Biochemist: The target is an AlpA family phage regulatory protein from Bacillaceae: MEKVYLSQTDIGKMTEKVGWGDQRKIAVLRARNQFPKHDVRIGSTKGWKKETIDKWFKEVVEKDLQKREKNDL

The starting binder is an antibody Fv: VH: EVQLVESGGGLVQPGGSLRLSCAASGYTFTRYYMNWVRQAPGKGLEWVGWIYPRNGETTYAADFKRRFTFSLDTSKSTAYLQMNSLRAEDTAVYYCAKPNRPRRLLGNRFDVWGQGTLVTVSS VL: DIQMTQSPSSLSASVGDRVTITCSASQDIDNLLNWYQQKPGKAPKVLIYFAMISESGVPSRFSGSGSGTDFTLTISSLQPEDFATYYCQQADSTPYTFGQGTKVEIK

Backbone model:
Amino acid sequence: MEKVYLSQTDIGKMTEKVGWGDQRKIAVLRARNQFPKHDVRIGSTKGWKKETIDKWFKEVVEKDLQKREKNDL
Amino acid sequence: EVQLVESGGGLVQPGGSLRLSCAASGYTFTRYYMNWVRQAPGKGLEWVGWIYPRNGETTYAADFKRRFTFSLDTSKSTAYLQMNSLRAEDTAVYYCAKPNRPRRLLGNRFDVWGQGTLVTVSS
Amino acid sequence: DIQMTQSPSSLSASVGDRVTITCSASQDIDNLLNWYQQKPGKAPKVLIYFAMISESGVPSRFSGSGSGTDFTLTISSLQPEDFATYYCQQADSTPYTFGQGTKVEIK
């Protein structure tokens, strides 16, 4: 079974769809050491496992979105 | 408390018309798309379409585009579904449903539903 | 349009069983998938969103997994109140299509 790793751009497309921010926001978090460490590297390209990103999404993105939802009503 | 209350269902003959209402309360009506979802007896859920109360923008699932029309009365926080040229296959419970986030954002879930209103199309 | 295919259409199970329901999308929808539970005569209720996050108040025995095109709802130990029909629904693009449903019945 093929295992797919996510790039920063892939993750940013996901988060942009839901209104959290795009890959540029992720780049800022990475520069601040506030983003999960990559799981693989192919040359200069970094990749993350789905499981790593699911955890981060739940702990960071979803919590931020819930906060916005409470303010939007 | 966020609430949606559908009304206007009933028995109608084939070829007839019926207007359903969805009265919304407990939130800012103009911020959220209003969705319509139907369910034929013993069958699954089918998205009919949505209307954006802020500007009246609509999208319909293809099967409903010619016969169903969404409208609003923003002063009453109410959405309407006008159904024309009704057929037996339109027999269903019709729900309105609110997404959890405002504006056109993807990944929304329908977090509040009305109780549904039954439309029966029968000779 | 994105087609959502659930499997199985129905199943019979005993209290305490582990139940698995699958949902396949006709194209990649990332994690933009919802699971709903519906009991007779009631409106659907959200269980899981973003494929794997439980809605507030949903018992921990319900879990979701998957990404892309293949998704799973799992009930780790079926309870009497879990006999219902379950629907997946893609939230990636209009029309927001549902799977055909999976009816879970007591054996």

Where do they meet?

Structural biologist: On a mostly helical surface of the target. VH covers target V18, E69, D72 and L73. VL lies across target M14, K50, D54, F57, K58, E62, L65 and Q66, and both chains reach target K17. All structures here are modelled, and all binding effects are predicted from them rather than measured. Binder residues carry a VH or VL label, and numbering runs sequentially along each chain, with no antibody scheme.

Biochemist: Call the best design so far the incumbent, and the parent of each variant. Is predicted binding up, down or flat with VL D30E/Y49D/I53V?

Structural biologist: Sharply down, so the starting design stays. There, VL D30 forms a salt bridge with target K17, framework VL Y49 hydrogen-bonds to target E62 and Q66, and VL I53 rests against target K58 and E62. The variant has no reliable pose. Aspartate beside target E62 could be repulsive, but the mutations cannot be judged separately.

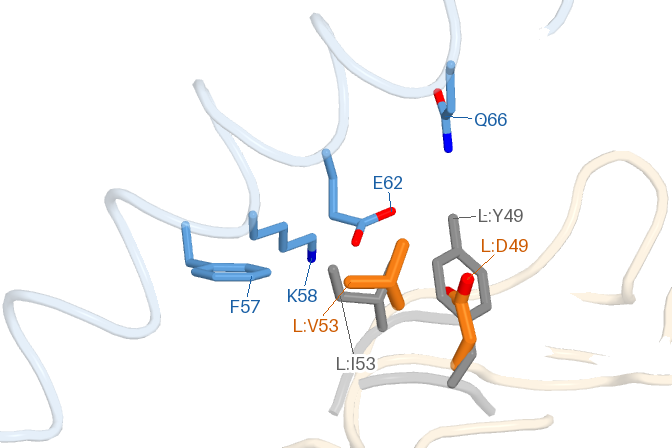
VL I53V/Y49D near target F57, K58, E62 and Q66, with old side chains gray, new ones orange and target residues blue. Dashes in these pictures mark polar contacts in a single prediction; the description keeps to bonds found in a majority of the models.

Biochemist: Does VH L105K with VL D30S/L32A make a better or a worse predicted binder?

Structural biologist: A better one, and it becomes the incumbent. VH L105 only grazed the target, and lysine finds no lasting partner. In CDR-L1, VL S30 gives up packing on target M14 and the salt bridge to K17, while VL A32 still touches that lysine. Elsewhere, VH R104 replaces VH L106 in bonding to the target K17 backbone, and VH T28 gains a hydrogen bond to the target L73 backbone. The smaller VL side chains may let the loops settle differently, though no single mutation can take the credit.

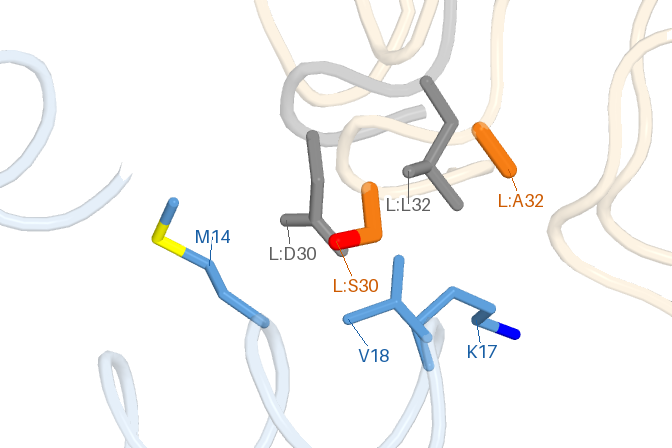
VL D30S/L32A beside target M14, K17 and V18.

Biochemist: Tell me whether VH N100S/R109Y with VL D92S is predicted to bind better or worse than the incumbent.

Structural biologist: Far worse. In the incumbent, VH N100 hydrogen-bonds to target E69, VH R109 brushes target E62, and VL D92 in CDR-L3 pairs with target K17. The variant cannot be placed confidently. Removing the remaining acidic partner of that lysine is one possible cause.

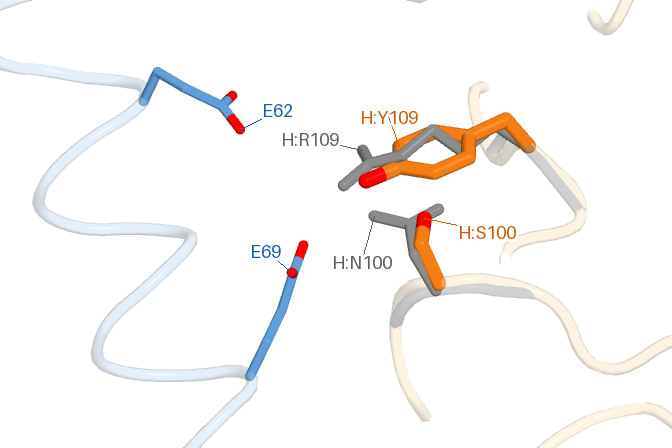
VH N100S/R109Y laid onto the earlier design's pose, with target E62 and E69.

Biochemist: What is the expected binding outcome of VH R31K/R101K?

Structural biologist: Probably much diminished binding. In CDR-H1, VH K31 preserves the hydrogen bond to the target D72 backbone. In CDR-H3, VH K101 still lies against target V18 and E69 but loses arginine's salt bridges to E62 and E69. Charge alone seems insufficient: arginine's broad guanidinium may span these carboxylates where lysine cannot.

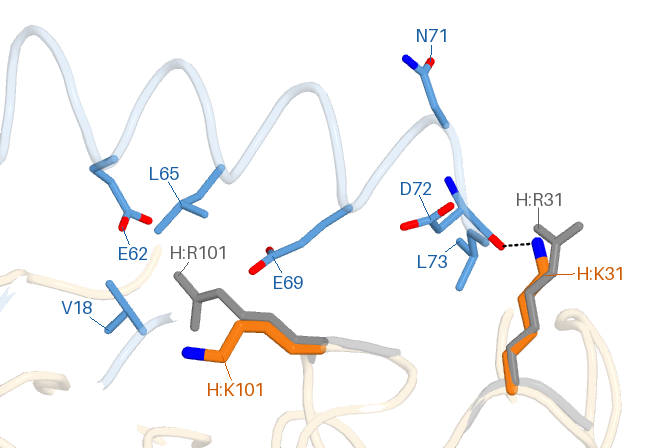
VH R101K/R31K with target V18, E62, L65, E69, N71, D72 and L73.

Biochemist: Up, down or flat: what is the prediction for VL F50Q?

Structural biologist: Flat, so the incumbent stays. VL F50 in CDR-L2 touches target M14, K17, V18 and F57, and glutamine retains only F57. New contacts from VL S67 to target K50 and from VL D92 to target K17 may compensate. The aromatic ring appears dispensable.

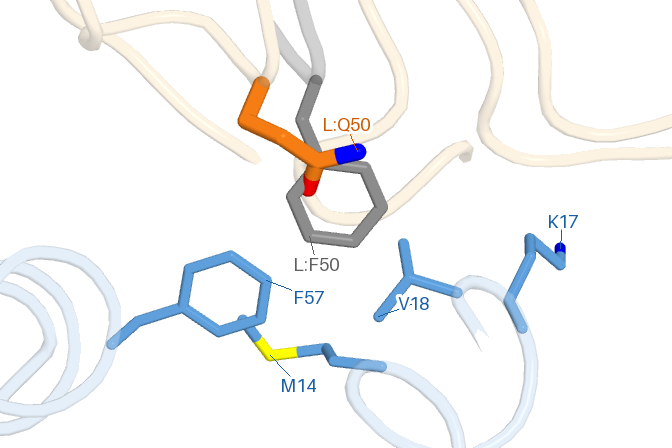
VL F50Q among target M14, K17, V18 and F57.

Biochemist: Would you expect a better or a worse binder from VH R103H/R104P with VL M52N?

Structural biologist: A far worse binder, with no dependable pose. Beforehand, VH R103 forms a salt bridge with target D72, VH R104 bonds to the target K17 backbone, and VL M52 lies along target D54, F57 and K58. Histidine is mostly neutral, proline restricts the loop, and asparagine is shorter and more polar than methionine. Any of these could contribute.

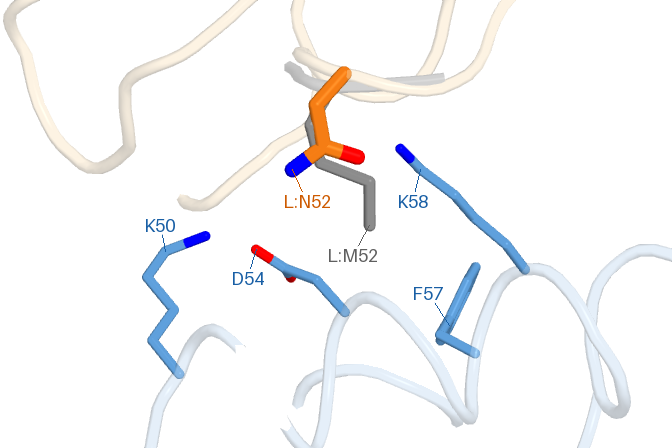
VL M52N beside target K50, D54, F57 and K58.

Biochemist: Is modelled binding better or worse than the incumbent's with VH R104V/L106F and VL I53L?

Structural biologist: Neither; it looks about equal, and the mutations are not kept. VH V104 loses the hydrogen bond to the target K17 backbone, while VH F106 packs against that residue, which leucine only skimmed. VL L53 meets target F57, K58 and E62 just as isoleucine does. Gains may offset losses, which include the VL Y49 bond to target Q66.

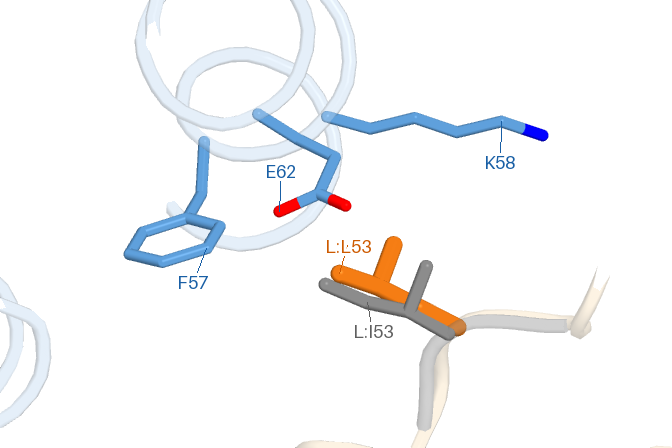
VL I53L against target F57, K58 and E62.

Biochemist: What outcome is expected for VH R103Y with VL D92Y?

Structural biologist: Probably a large loss of binding. Tyrosines remove the charges that pair VH R103 with target D72 and VL D92 with target K17, and no convincing pose emerges. Lost charge pairing or added bulk, at either position, could be responsible.

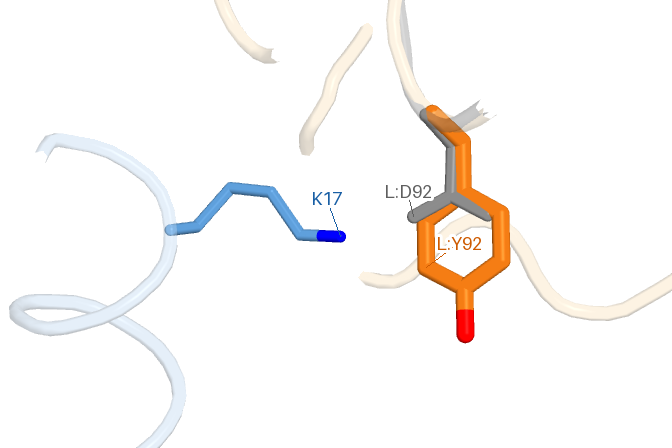
VL D92Y laid onto the earlier design's pose, beside target K17.

Biochemist: Does VH R104K/K105F/L106A send predicted binding up, down or leave it flat?

Structural biologist: Flat, leaving the incumbent in place. VH K104 has no persistent contact, but its neighbours assume arginine's roles: VH F105 covers target V18 and G19, and VH A106 bonds backbone to backbone with target K17. This stretch of CDR-H3 seems to allow several arrangements.

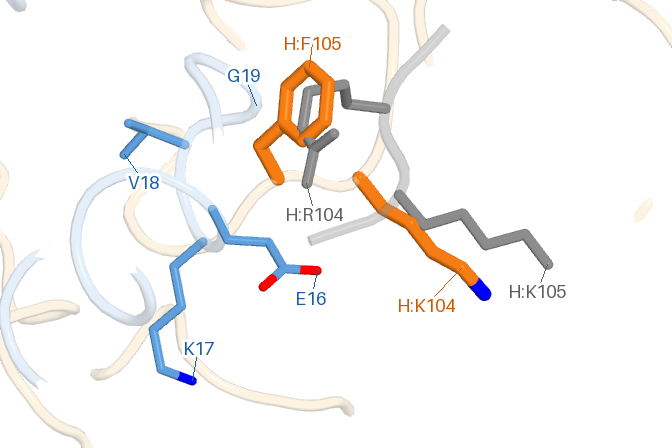
VH R104K/K105F near target E16, K17, V18 and G19.

Biochemist: Is VH N100P predicted to give a better or a worse binder?

Structural biologist: A much worse one, with no trustworthy placement. Proline cannot donate asparagine's hydrogen bond to target E69, but the previous variant loses that bond without an overall penalty. Proline's constraint on the CDR-H3 backbone is therefore the likelier cause.

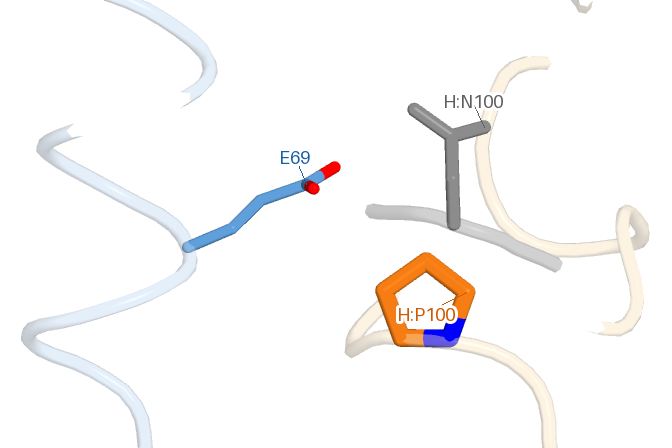
VH N100P beside target E69.

Biochemist: Tell me whether VH N100K/L106A is expected to bind better or worse than the incumbent.

Structural biologist: Better, and both mutations carry forward. VH K100 trades the hydrogen bond to target E69 for a glancing contact, and VH A106, like leucine, hardly reaches target K17. Meanwhile, VH R31 gains a salt bridge to target D72, and VH R104 leaves target G19. Extra positive charge near this acidic stretch may help, but the local contacts do not explain the gain.

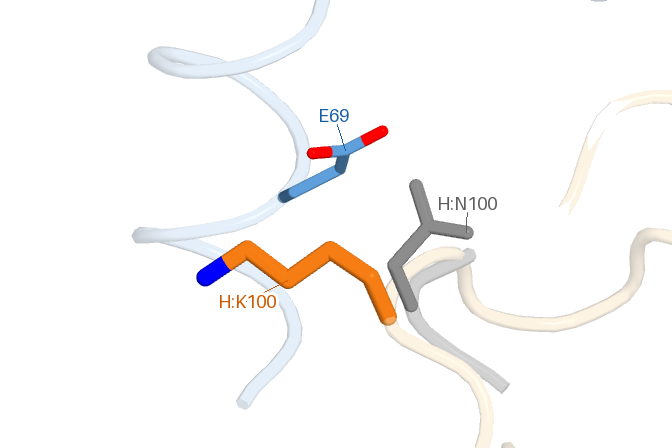
VH N100K beside target E69.

Biochemist: What is the expected effect of VL F50M?

Structural biologist: Probably unchanged binding, so phenylalanine stays. Methionine keeps target V18 and F57 but releases M14 and K17, while VL N31 picks up target M14. As with glutamine, contact with target F57 survives without the ring.

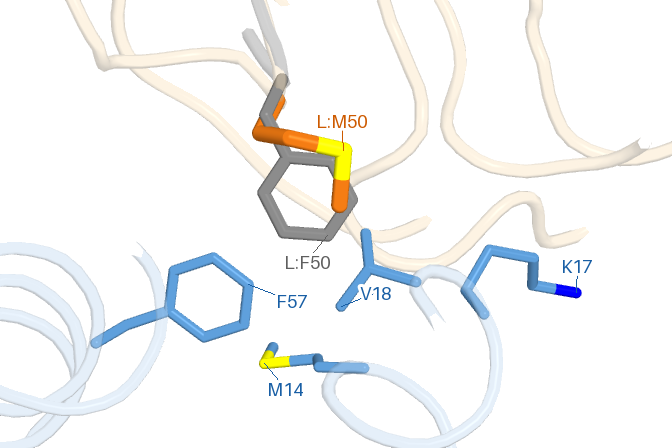
VL F50M among target M14, K17, V18 and F57.

Biochemist: Up, down or flat for computed binding with VH R103H and VL Y49R?

Structural biologist: Far down. VH H103 loses the salt bridge to target D72. VL R49 gains one with target E62 but gives up tyrosine's hydrogen bonds to E62 and Q66. VH Y27 and T28 also let go of target L73. A new charge pair apparently cannot offset these changes, though either mutation could be the costly one.

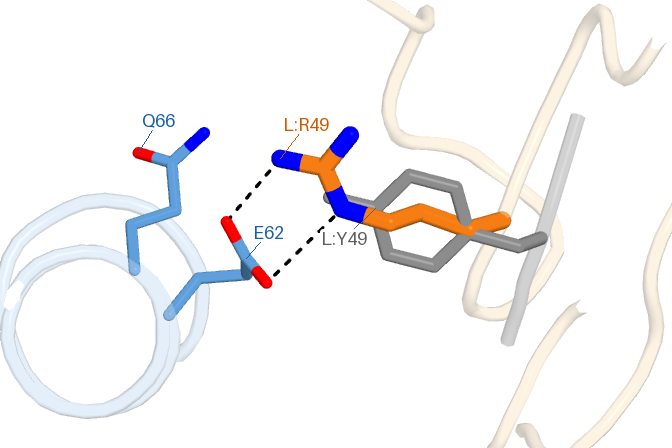
VL Y49R facing target E62 and Q66.

Biochemist: Does VH R109M make a better or a worse binder in the predictions?

Structural biologist: A better binder, and the new incumbent. The CDR-H3 arginine only skims target E62, and methionine has no stable target contact. Around target K58, VL M52 gains a backbone hydrogen bond while VL I53 loses its packing. The benefit belongs to this mutation but looks indirect, perhaps arising from loop packing or the fit between VH and VL.

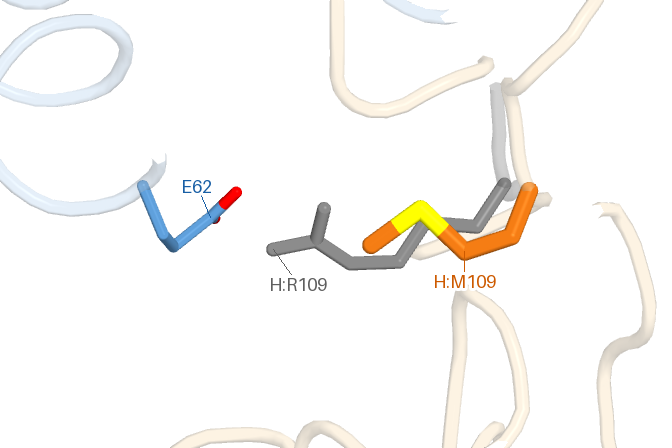
VH R109M near target E62.

Biochemist: Tell me whether VH R31V/R101K leaves predicted binding better or worse than the incumbent's.

Structural biologist: Far worse, and the pose is uncertain. In the incumbent, VH R31 bonds to the backbone of target N71 and D72 and pairs with the D72 carboxylate, which valine's side chain cannot do. VH R101 bridges target E62 and E69. Both variants containing VH R101K fare badly, which implicates it, although each also changes VH R31.

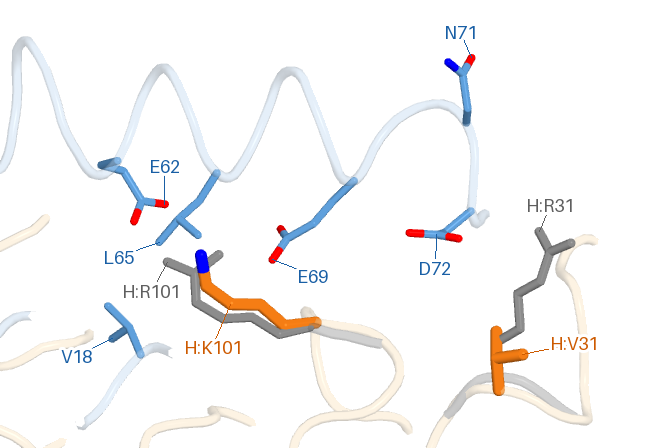
VH R101K/R31V laid onto the earlier design's pose, with target V18, E62, L65, E69, N71 and D72.

Biochemist: Which design comes out best overall?

Structural biologist: The one carrying VH N100K/L105K/L106A/R109M and VL D30S/L32A. It is predicted to bind far better than the start, with a confidently modelled interface.

Its sequence is: VH: EVQLVESGGGLVQPGGSLRLSCAASGYTFTRYYMNWVRQAPGKGLEWVGWIYPRNGETTYAADFKRRFTFSLDTSKSTAYLQMNSLRAEDTAVYYCAKPKRPRRKAGNMFDVWGQGTLVTVSS VL: DIQMTQSPSSLSASVGDRVTITCSASQDISNALNWYQQKPGKAPKVLIYFAMISESGVPSRFSGSGSGTDFTLTISSLQPEDFATYYCQQADSTPYTFGQGTKVEIK

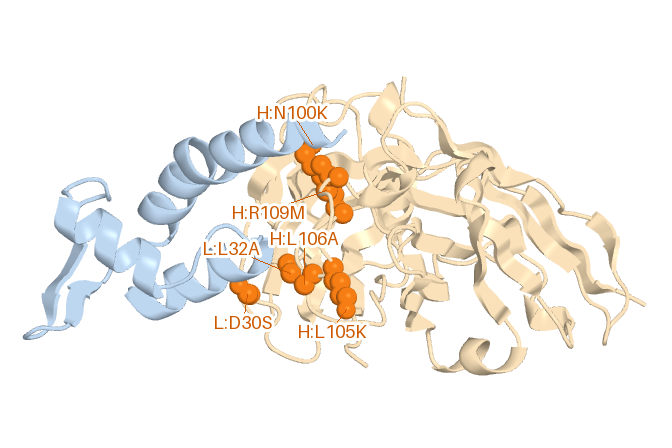
The whole final complex, with the target pale blue, the binder pale orange and side chains that differ from the start as orange spheres.

Biochemist: So what does this target want from a binder?

Structural biologist: The predictions favor arginines facing its acidic end: VH R101 for target E62 and E69, and VH R31 and R103 for target D72. They also favor acidic VL D92 opposite target K17 and hydrogen-bonding VL Y49 beside target E62 and Q66, though all these preferences rest on combined mutations. VH Y27 and Y32 cover target L73, while hydrophobic VL F50, M52 and I53 surround target F57, with glutamine or methionine tolerated at VL 50.

The predicted gains come with residues that make little direct contact: small ones at VL 30, VL 32 and VH 106, lysines at VH 100 and 105, and methionine at VH 109. VH 104 to 106 accept varied side chains. Avoid proline at VH 100, and be wary of replacing the salt-bridging arginines, even with lysine.